Substitutions in an antibody Fv against S-adenosylmethionine decarboxylase proenzyme

The binder covers two helical stretches and the neighbouring loops of S-adenosylmethionine decarboxylase proenzyme from a Dehalococcoidia bacterium, a surface that mixes hydrophobic side chains with acidic ones. All structures and binding effects described here are computed, and none is measured.

Target sequence: MHLAIDGYGADSAKLSDETLVFRFLDEYPNVIGMTKVAAPQVYSYTGKVPDDWGVSGFVIIAESHISVHTFPDKGYLNIDIFSCNDFDISTSLDDVKAAFGVKGEVKTWTMDRSFDHATPREAYAGMVRERVFLSTARGSGDA

Starting Fv: VH: QVQLVQSGAELKKPGSSVKVSCKASGYLSMFFAFNWVKQAPGQGLEWIGRIKLLSGKTHYNQDFKDKATLTVDKSTNTAYMELSSLRSEDTAVYYCARQDYLAFFDWGQGTLVTVSS VL: DIQMTQSPSTLSASVGDRVTITCKASENIDDRLSWYQQKPGKAPKLLIYGASNLQTGVPSRFSGSGSGTDFTLTISSLQPDDFATYYCGQTSDHSSTFGQGTKVEVK

In silico complex, binder last:
């Protein structure tokens, strides 16, 4: 399942906190029953306009990921949660709202991203093979 | 590593109430959740409900929604379960447990509540 | 609510035996199944999570398999410390349910 979340009216202090973003990415995979491949990567950035700055980060979870982008001066964040397994959307929204102090509107989109296979095991194996193929074909560190 | 320490055994009369505590120590995740489980004498495990430390959000087993009330104190990392209108059927050991990775990884030592006239 | 049915309810075995306990869910729970061991007077202890993942510190003679509705806990060679009651459990985002338990006794 792939869940995209736009959150508005979030706590600016929390959105600017790199440690908080790192903790979210480091800890949330366990909540949805997934294992991290590596530690999260988190970055602060500043754009050209005064309110274009924030924290961005991601974590790879097996064949999936979680990403976070914050915009503290706008009180806005977006989060992608992509997991091989299904997870409860309403619970994930409550967790995000609590973690980042989201008090305004929340918009969500969901996608079912899977291969058309006869069994879940076959679908999982197909997704793993496809990702390995694409990584090695582009000459990444996996080669 | 998380340790869960529960309050001591309780002897109560029918119609009264009891409040059991569960204190968590160690590194607590942002998504830490307390779960409560009942085990009557000689019986299996029955889930009562859960409460998330950060948000205070609760979910109850329907069979316990009028019996149990779950609360948390974030400042002490302590969860409370209050059982109301006690009856003999409420005699049991009550466990708190840490939910992580969709399973109960750590368990408290249990609290025996005995309801007797 | 999701019902979890364990079998057998009681199992007599000797040290060295291969022990198999089954758990059936009333509906598809994917791999959201866990196994617990409980000894008299003690709290339950997690053995397996996500149907097949062995908890840290649990001996490798324990293994779990299955997905969907049918799950199995296997002890490849029973040891004296393994005489206990075993529970399966499922946890969703809003509820949890346990099986009735399987008592593994000395034959």
């Amino acid at each position: 399942m792939h869940l995209a979340i736009d959150g508005y009216g979030a706590d600016s202090a929390k959105l600017s906190d790199e440690t908080l973003v790192f903790r979210f990415l480091d800890e949330y995979p366990n909540v949805i029953g997934m294992t991290k491949v590596a530690a999260p990567q988190v970055y602060s950035y500043t754009g050209k306009v005064p309110d274009d700055w924030g924290v961005s980060g991601f974590v790879i979870i097996a064949e999936s990921h979680i990403s976070v982008h914050t915009f503290p001066d706008k009180g806005y964040l977006n989060i992608d949660i992509f997991s091989c397994n299904d997870f409860d959307i309403s619970t994930s929204l409550d967790d995000v709202k609590a973690a980042f102090g989201v008090k305004g509107e929340v918009k969500t989109w969901t996608m079912d991203r899977s291969f058309d296979h006869a069994t879940p095991r076959e679908a999982y194996a197909g997704m793993v093979r496809e990702r390995v193929f694409l990584s090695t074909a582009r000459g990444s560190g996996d080669a | 590593q998380v340790q869960l320490v529960q309050s001591g055994a309780e002897l109560k009369k029918p119609g009264s109430s009891v409040k059991v505590s569960c204190k968590a120590s160690g590194y607590l995740s942002m998504f830490f959740a307390f779960n409560w489980v009942k085990q009557a004498p000689g019986q299996g495990l029955e889930w009562i409900g859960r409460i998330k430390l950060l948000s205070g959000k609760t979910h109850y087993n329907q069979d316990f929604k009028d019996k149990a009330t779950l609360t948390v104190d974030k400042s002490t990392n302590t969860a409370y379960m209050e059982l109301s209108s006690l009856r003999s059927e409420d005699t049991a050991v009550y466990y708190c447990a840490r939910q992580d990775y969709l399973a109960f990884f750590d368990w408290g030592q249990g609290t025996l509540v005995t309801v007797s006239s | 609510d999701i019902q979890m049915t364990q079998s057998p309810s009681t199992l007599s075995a000797s040290v060295g035996d291969r022990v198999t306990i089954t758990c059936k869910a009333s509906e598809n729970i994917d791999d959201r199944l866990s196994w617990y061991q409980q000894k008299p007077g003690k709290a339950p202890k997690l053995l397996i999570y996500g149907a097949s993942n062995l908890q840290t510190g649990v001996p490798s003679r324990f293994s779990g398999s299955g997905s969907g509705t049918d799950f199995t806990l296997t002890i490849s060679s029973l040891q004296p410390d393994d005489f206990a009651t075993y529970y399966c459990g499922q946890t969703s985002d809003h509820s949890s349910t346990f099986g009735q338990g399987t008592k593994v006794e000395v034959k």

Numbering is sequential along each chain. Binder residues are marked VH or VL, and each round is built on the running best, which at first is the starting Fv.

1. What does VH Y27T/D100T do to predicted affinity for the target? It reduces it sharply. In the starting Fv, VH Y27 in CDR-H1 hydrogen-bonds to target R23 and E27, while VH D100 in CDR-H3 just grazes target N30. The variant cannot be placed reliably, so its contacts are unknown. Threonine probably lacks the reach of tyrosine, but either substitution could be responsible.

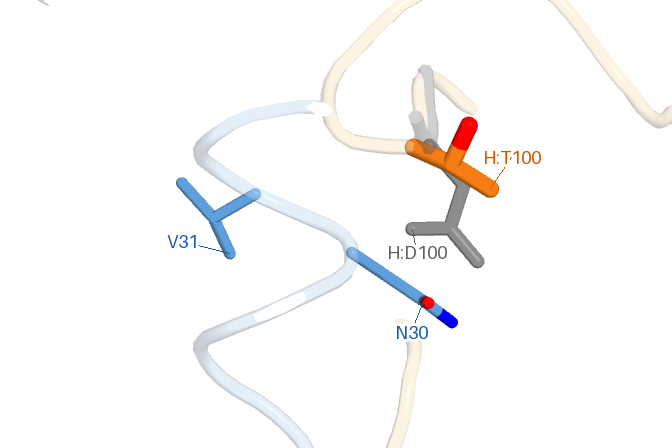
VH D100T near target N30 and V31, laid onto the earlier pose, with the old side chain gray, the new one orange and target residues blue. The close-ups each come from a single predicted structure, whose polar contacts are dashed; a bond that most other predictions lack is treated as absent in the text.

2. How would you summarise the binding consequence of VH F31V/K52N? Predicted binding is greatly reduced. VH F31 in CDR-H1 nestles among target F24, E27, Y28, V31 and D95, and VH K52 in CDR-H2 forms a salt bridge with target D95. The variant, which has no dependable pose, gives up both a large hydrophobic ring and a complementary charge.

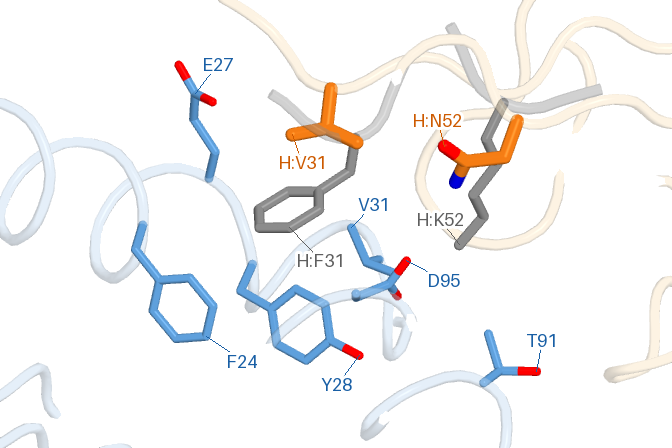
VH F31V/K52N laid onto the earlier pose, with target F24, Y28, V31 and D95.

3. What is the verdict on VH F31Y/L54F: tighter, looser or the same? Much looser, by prediction. Tyrosine adds a hydroxyl to the closely surrounded VH F31 ring, and phenylalanine enlarges VH L54, which rests on target A98 from CDR-H2. Crowding is a plausible cause, though no trustworthy pose emerges to show it.

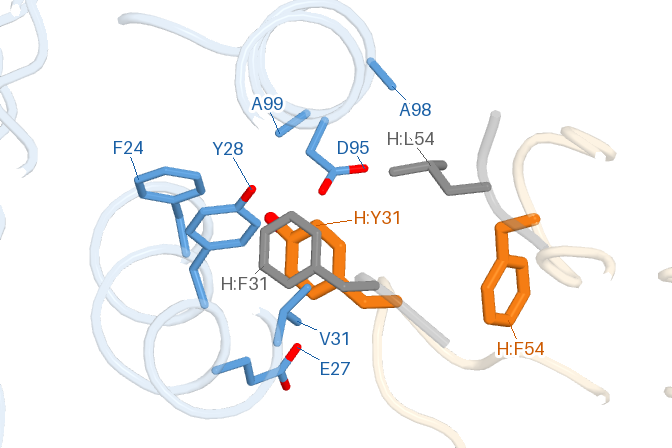
VH F31Y/L54F with target F24, Y28, V31, A98 and A99.

4. Does VH K52G/Y101T gain or lose affinity compared with the running best? It is predicted to lose a great deal. Glycine cannot make the VH K52 salt bridge to target D95, and threonine removes the CDR-H3 ring that lies against target N30 and G33. The new pose is uncertain. Both variants lacking the lysine fare badly, which suggests that its charge matters, although neither tests it alone.

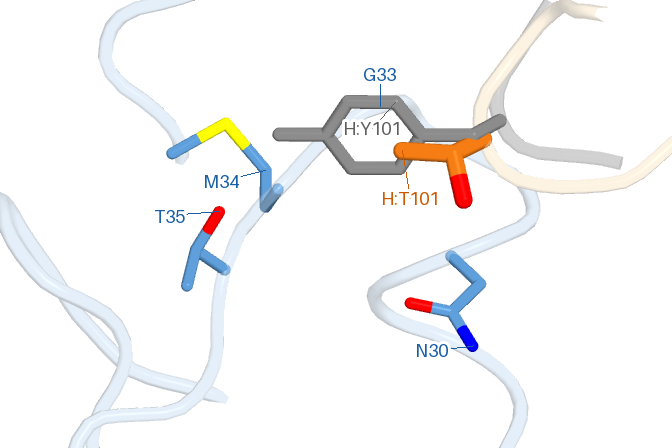
VH Y101T with target N30, G33, M34 and T35.

5. Is a colleague right to think that VH S29H/L54Y binds more poorly than the running best? No, predicted binding is comparable. Histidine at VH 29 in CDR-H1 leans on target E27 as serine does. Tyrosine at VH 54 gives up the contact with target A98 and finds no lasting replacement, and VH M30 lets go of target L20. These contacts seem dispensable here, and the running best is unchanged.

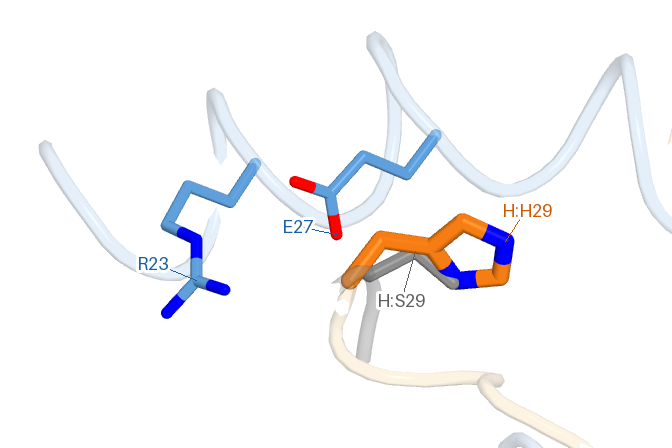
VH S29H with target R23 and E27.

6. What does VH S29N/D100T do to affinity? It lowers the predicted affinity steeply. Asparagine at VH 29 still sits against target E27, and threonine at VH 100 brushes target N30 just as aspartate does, so the contacts offer no explanation. VH D100T has now appeared in two poor variants, which casts suspicion on it.

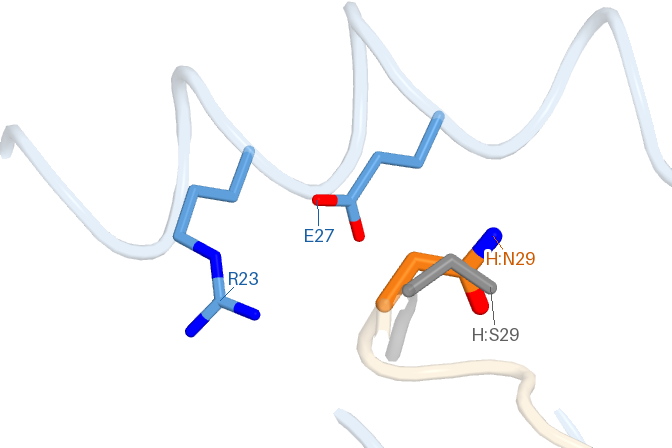
VH S29N with target R23 and E27.

7. What is the binding consequence of VH S29N with VL S92K? Predicted binding is enhanced, and this pair becomes the running best. VH N29 keeps the contact with target E27. VL 92 in CDR-L3 has no stable target contact as either serine or lysine, but other contacts change: VL R32 gains a hydrogen bond to the target D86 backbone and VL H94 gains one to target T91, while VL D93 loses its packing and backbone hydrogen bond with target D88. Added positive charge may suit this acidic region. The result also points to VH D100T as the likelier liability in round 6.

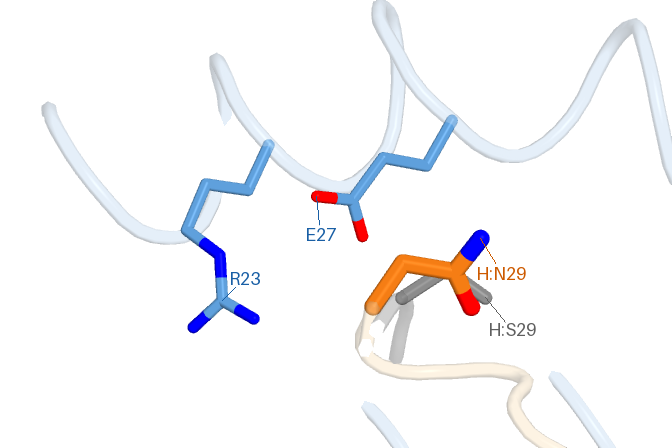
VH S29N beside target R23 and E27.

8. Is VH L28F with VL D93P tighter, looser or the same? About the same in the model, so the pair is not kept. VH L28 in CDR-H1 hardly reaches target R23, whereas VH F28 hydrogen-bonds to it through the backbone. VL D93 holds a negative charge near target D88, and proline replaces that likely repulsion with packing. VH N29 gains a hydrogen bond to the target E27 backbone and VH F31 reaches target A99. Perhaps offsetting this, three contacts go: VH M30 with target F24, VH F31 with target E27, and VH L102 with target G33.

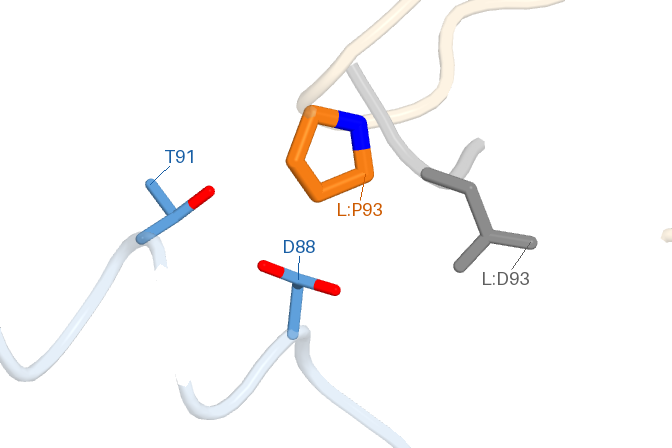
VL D93P with target D88 and T91.

9. Does VH L53P with VL D93P gain or lose affinity? It gains predicted affinity and becomes the running best. VL P93 again packs against target D88 in place of a like charge. VH 53 in CDR-H2 makes no persistent contact before or after, but the pose shifts. The other gains and losses match round 8, including the backbone hydrogen bond from VH 28 to target R23, now made by leucine. Contacts therefore do not explain the different outcomes, though proline at VH 53 may stiffen its loop in a useful shape.

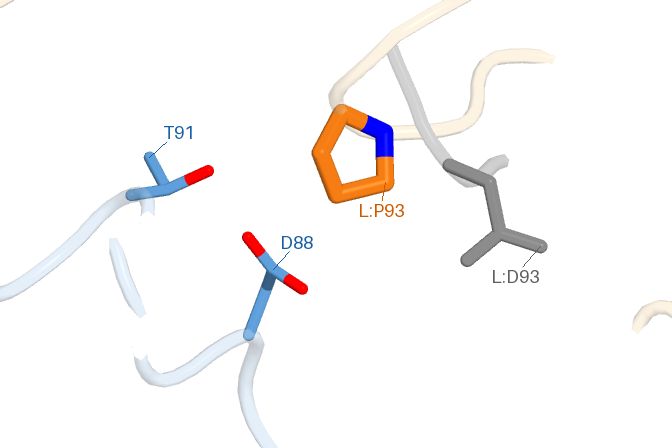
VL D93P with target D88 and T91, the old binder laid onto the new pose.

10. Would a colleague be right to expect poorer binding from VH F31M/L54W? Yes, the prediction is far poorer. VH F31 now fits among target F24, Y28, V31, D95 and A99, and VH L54 covers target A98 and A99. The variant yields no reliable pose. Flexible methionine may be a poor stand-in for a flat ring, and tryptophan may be too bulky.

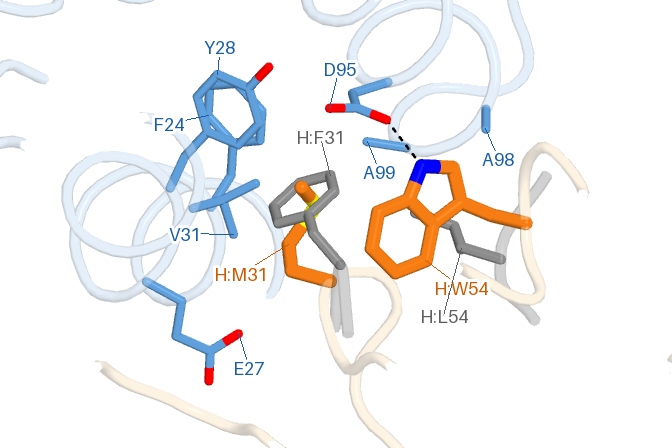
VH F31M/L54W with target F24, Y28, V31, A98 and A99.

11. What does VH S55I with VL H94I do to affinity? Predicted affinity falls. VH S55 in CDR-H2 only skims target A98, while isoleucine presses against target D94 and D95, and VH L54 loses target A99. VL H94 lightly touches target D88, S90 and T91, of which isoleucine retains only D88. A hydrophobic group against two carboxylates may cost more than its packing returns.

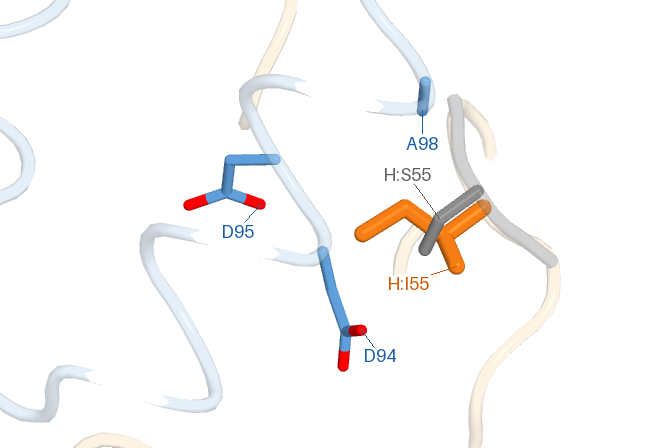
VH S55I with target D94, D95 and A98.

12. How does VH F31I/L54Y change binding, in brief? Predicted binding is much reduced. Isoleucine replaces the ring lodged by target F24, Y28 and V31, tyrosine replaces the leucine on target A98 and A99, and no convincing pose results. Since VH L54Y is tolerated in round 5, albeit in an earlier design, losing VH F31 is the likelier cause.

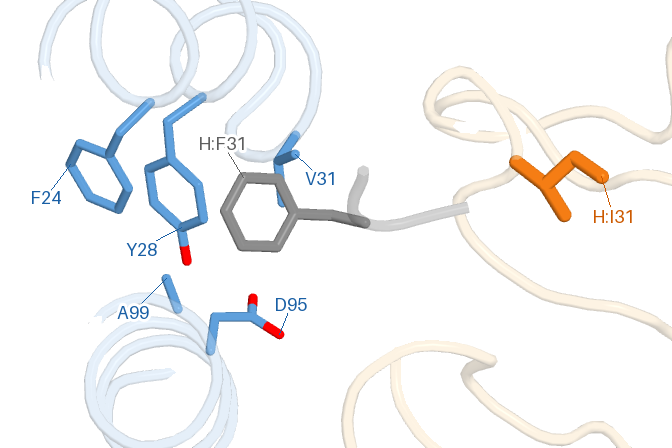
VH F31I laid onto the earlier pose, with target F24, Y28, V31, D95 and A99.

13. What is the verdict on VH S55Y/Y101F? Looser, according to the model. Where serine makes only a glancing contact, VH Y55 packs against target D94, D95 and A98 and hydrogen-bonds to D95. At VH 101, phenylalanine keeps target N30 and G33 but loses the tyrosine's contacts with V31 and I32. VH M30 trades target A99 for L20, and VH L54 loses target A99, as in round 11. Bulk at VH 55 may displace its neighbour, though the missing VH 101 hydroxyl could also matter.

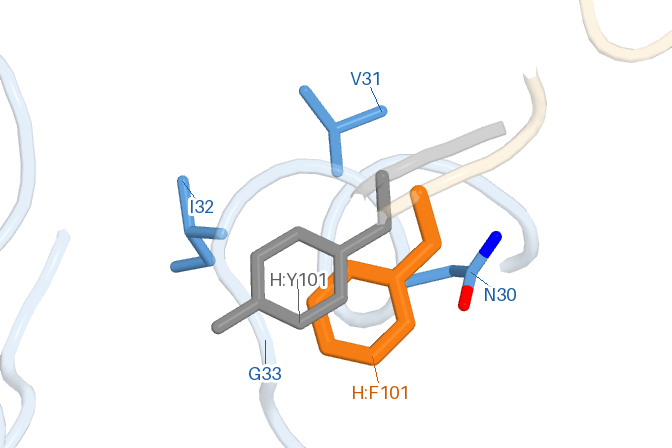
VH Y101F with target N30, V31, I32 and G33.

14. Does VH F105D with VL Q55E gain or lose affinity? It is predicted to gain, and it becomes the running best. Neither VH 105 in CDR-H3 nor VL 55 in CDR-L2 holds a target contact, before or after. The only new contact is VH M30 against target L20. The benefit is presumably indirect, perhaps through loop conformation, and cannot be assigned to either substitution.

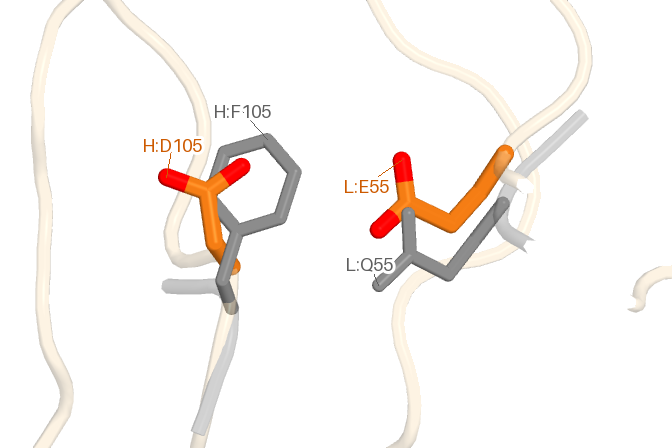
VH F105D and VL Q55E, with no target residue close enough to be drawn.

15. Is it true, as a colleague thinks, that VH F31V/Y101P binds more poorly? Yes, it is predicted to bind far more poorly, and its pose is unresolved. Valine is probably too small to span the site from target F24 to A99 that VH F31 occupies. Proline removes the VH Y101 ring from target I32 and G33 and also constrains the CDR-H3 backbone.

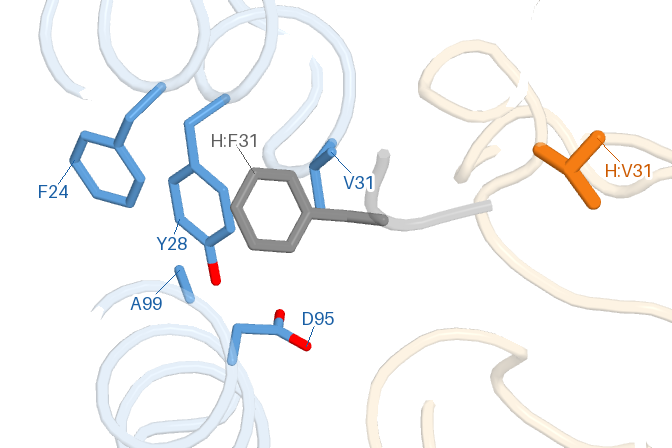
VH F31V laid onto the earlier pose, with target F24, Y28, V31, D95 and A99.

16. What does VH F31L/S55Y do to affinity? It cuts predicted affinity heavily. Leucine keeps VH 31 hydrophobic but offers no ring to target F24 and Y28, and tyrosine enlarges a serine that just reaches target D94 and A98. The model cannot settle on a pose. The drop exceeds that of round 13, which also includes VH S55Y, again implicating the loss of VH F31.

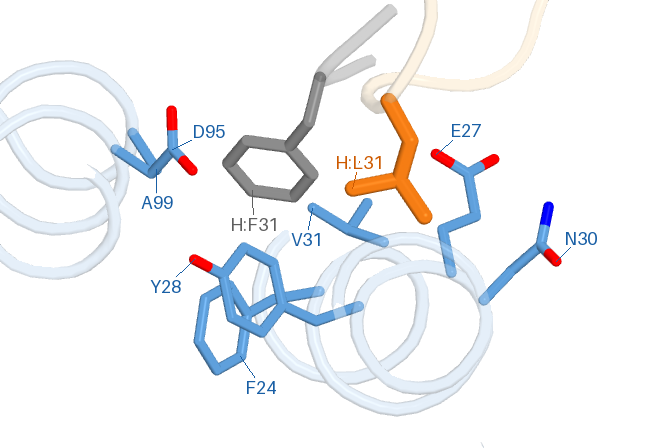
VH F31L laid onto the earlier pose, with target F24, Y28, V31, D95 and A99.

17. What is the binding consequence of VH L54A with VL D31G? Predicted binding is greatly reduced. Leucine covers target A98 and A99, whereas alanine scarcely touches A98. VL 31 in CDR-L1 has no lasting contact either way. Two hydrogen bonds also disappear, from VH N29 to the target E27 backbone and from VH D100 to target N30. Round 5 tolerates losing the VH 54 contact, so lost packing may not be the whole story, and glycine may loosen CDR-L1.

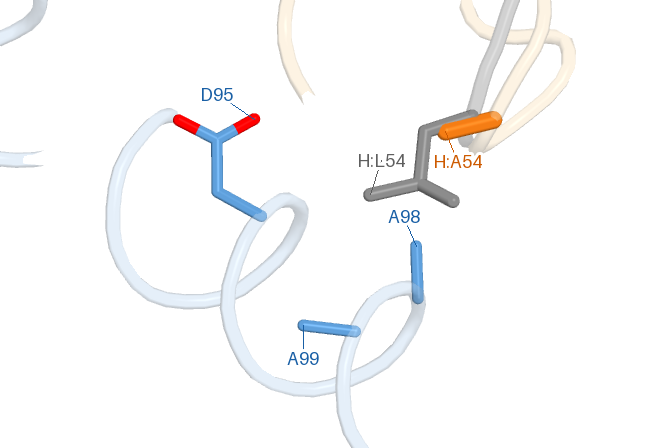
VH L54A with target D95, A98 and A99.

The best design overall comes from round 14 and is predicted to bind far better than the starting Fv, with a confidently modelled interface. It carries VH S29N/L53P/F105D and VL Q55E/S92K/D93P.

Final Fv: VH: QVQLVQSGAELKKPGSSVKVSCKASGYLNMFFAFNWVKQAPGQGLEWIGRIKPLSGKTHYNQDFKDKATLTVDKSTNTAYMELSSLRSEDTAVYYCARQDYLAFDDWGQGTLVTVSS VL: DIQMTQSPSTLSASVGDRVTITCKASENIDDRLSWYQQKPGKAPKLLIYGASNLETGVPSRFSGSGSGTDFTLTISSLQPDDFATYYCGQTKPHSSTFGQGTKVEVK

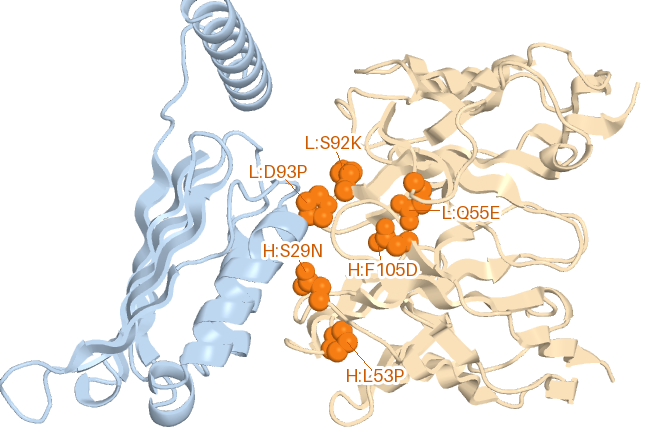
The whole final complex, with the target pale blue, the binder pale orange and the side chains that differ from the start as orange spheres.

What does this target want from a binder? With the caution that every substitution is tested in a pair, the predictions favor phenylalanine at VH 31, set among target F24, Y28, V31, D95 and A99. Every variant with valine, isoleucine, leucine, methionine or tyrosine there fares much worse. Around it, VH M30 supplies hydrophobic packing on target L20, R23 and A99, while VH Y27, N29 and the backbones of VH L28 and M30 hydrogen-bond along target R23 and E27.

The predictions also favor a positive VH K52 opposite target D95, aspartate at VH 100 by target N30, and tyrosine at VH 101 over target I32 and G33. Leucine suits VH 54 on target A98 and A99, although tyrosine is tolerated once. Opposite target D88, neutral proline at VL 93 appears preferable to an acid, though it is part of a gain in only one of its two pairings. Positions with no direct contact also deserve attention, since each predicted gain includes one. The changes to avoid are replacing VH F31, removing the charge at VH 52 or VH 100, stripping VH 27, 54 or 101 down to a small side chain, and putting bulk at VH 55 against target D94 and D95.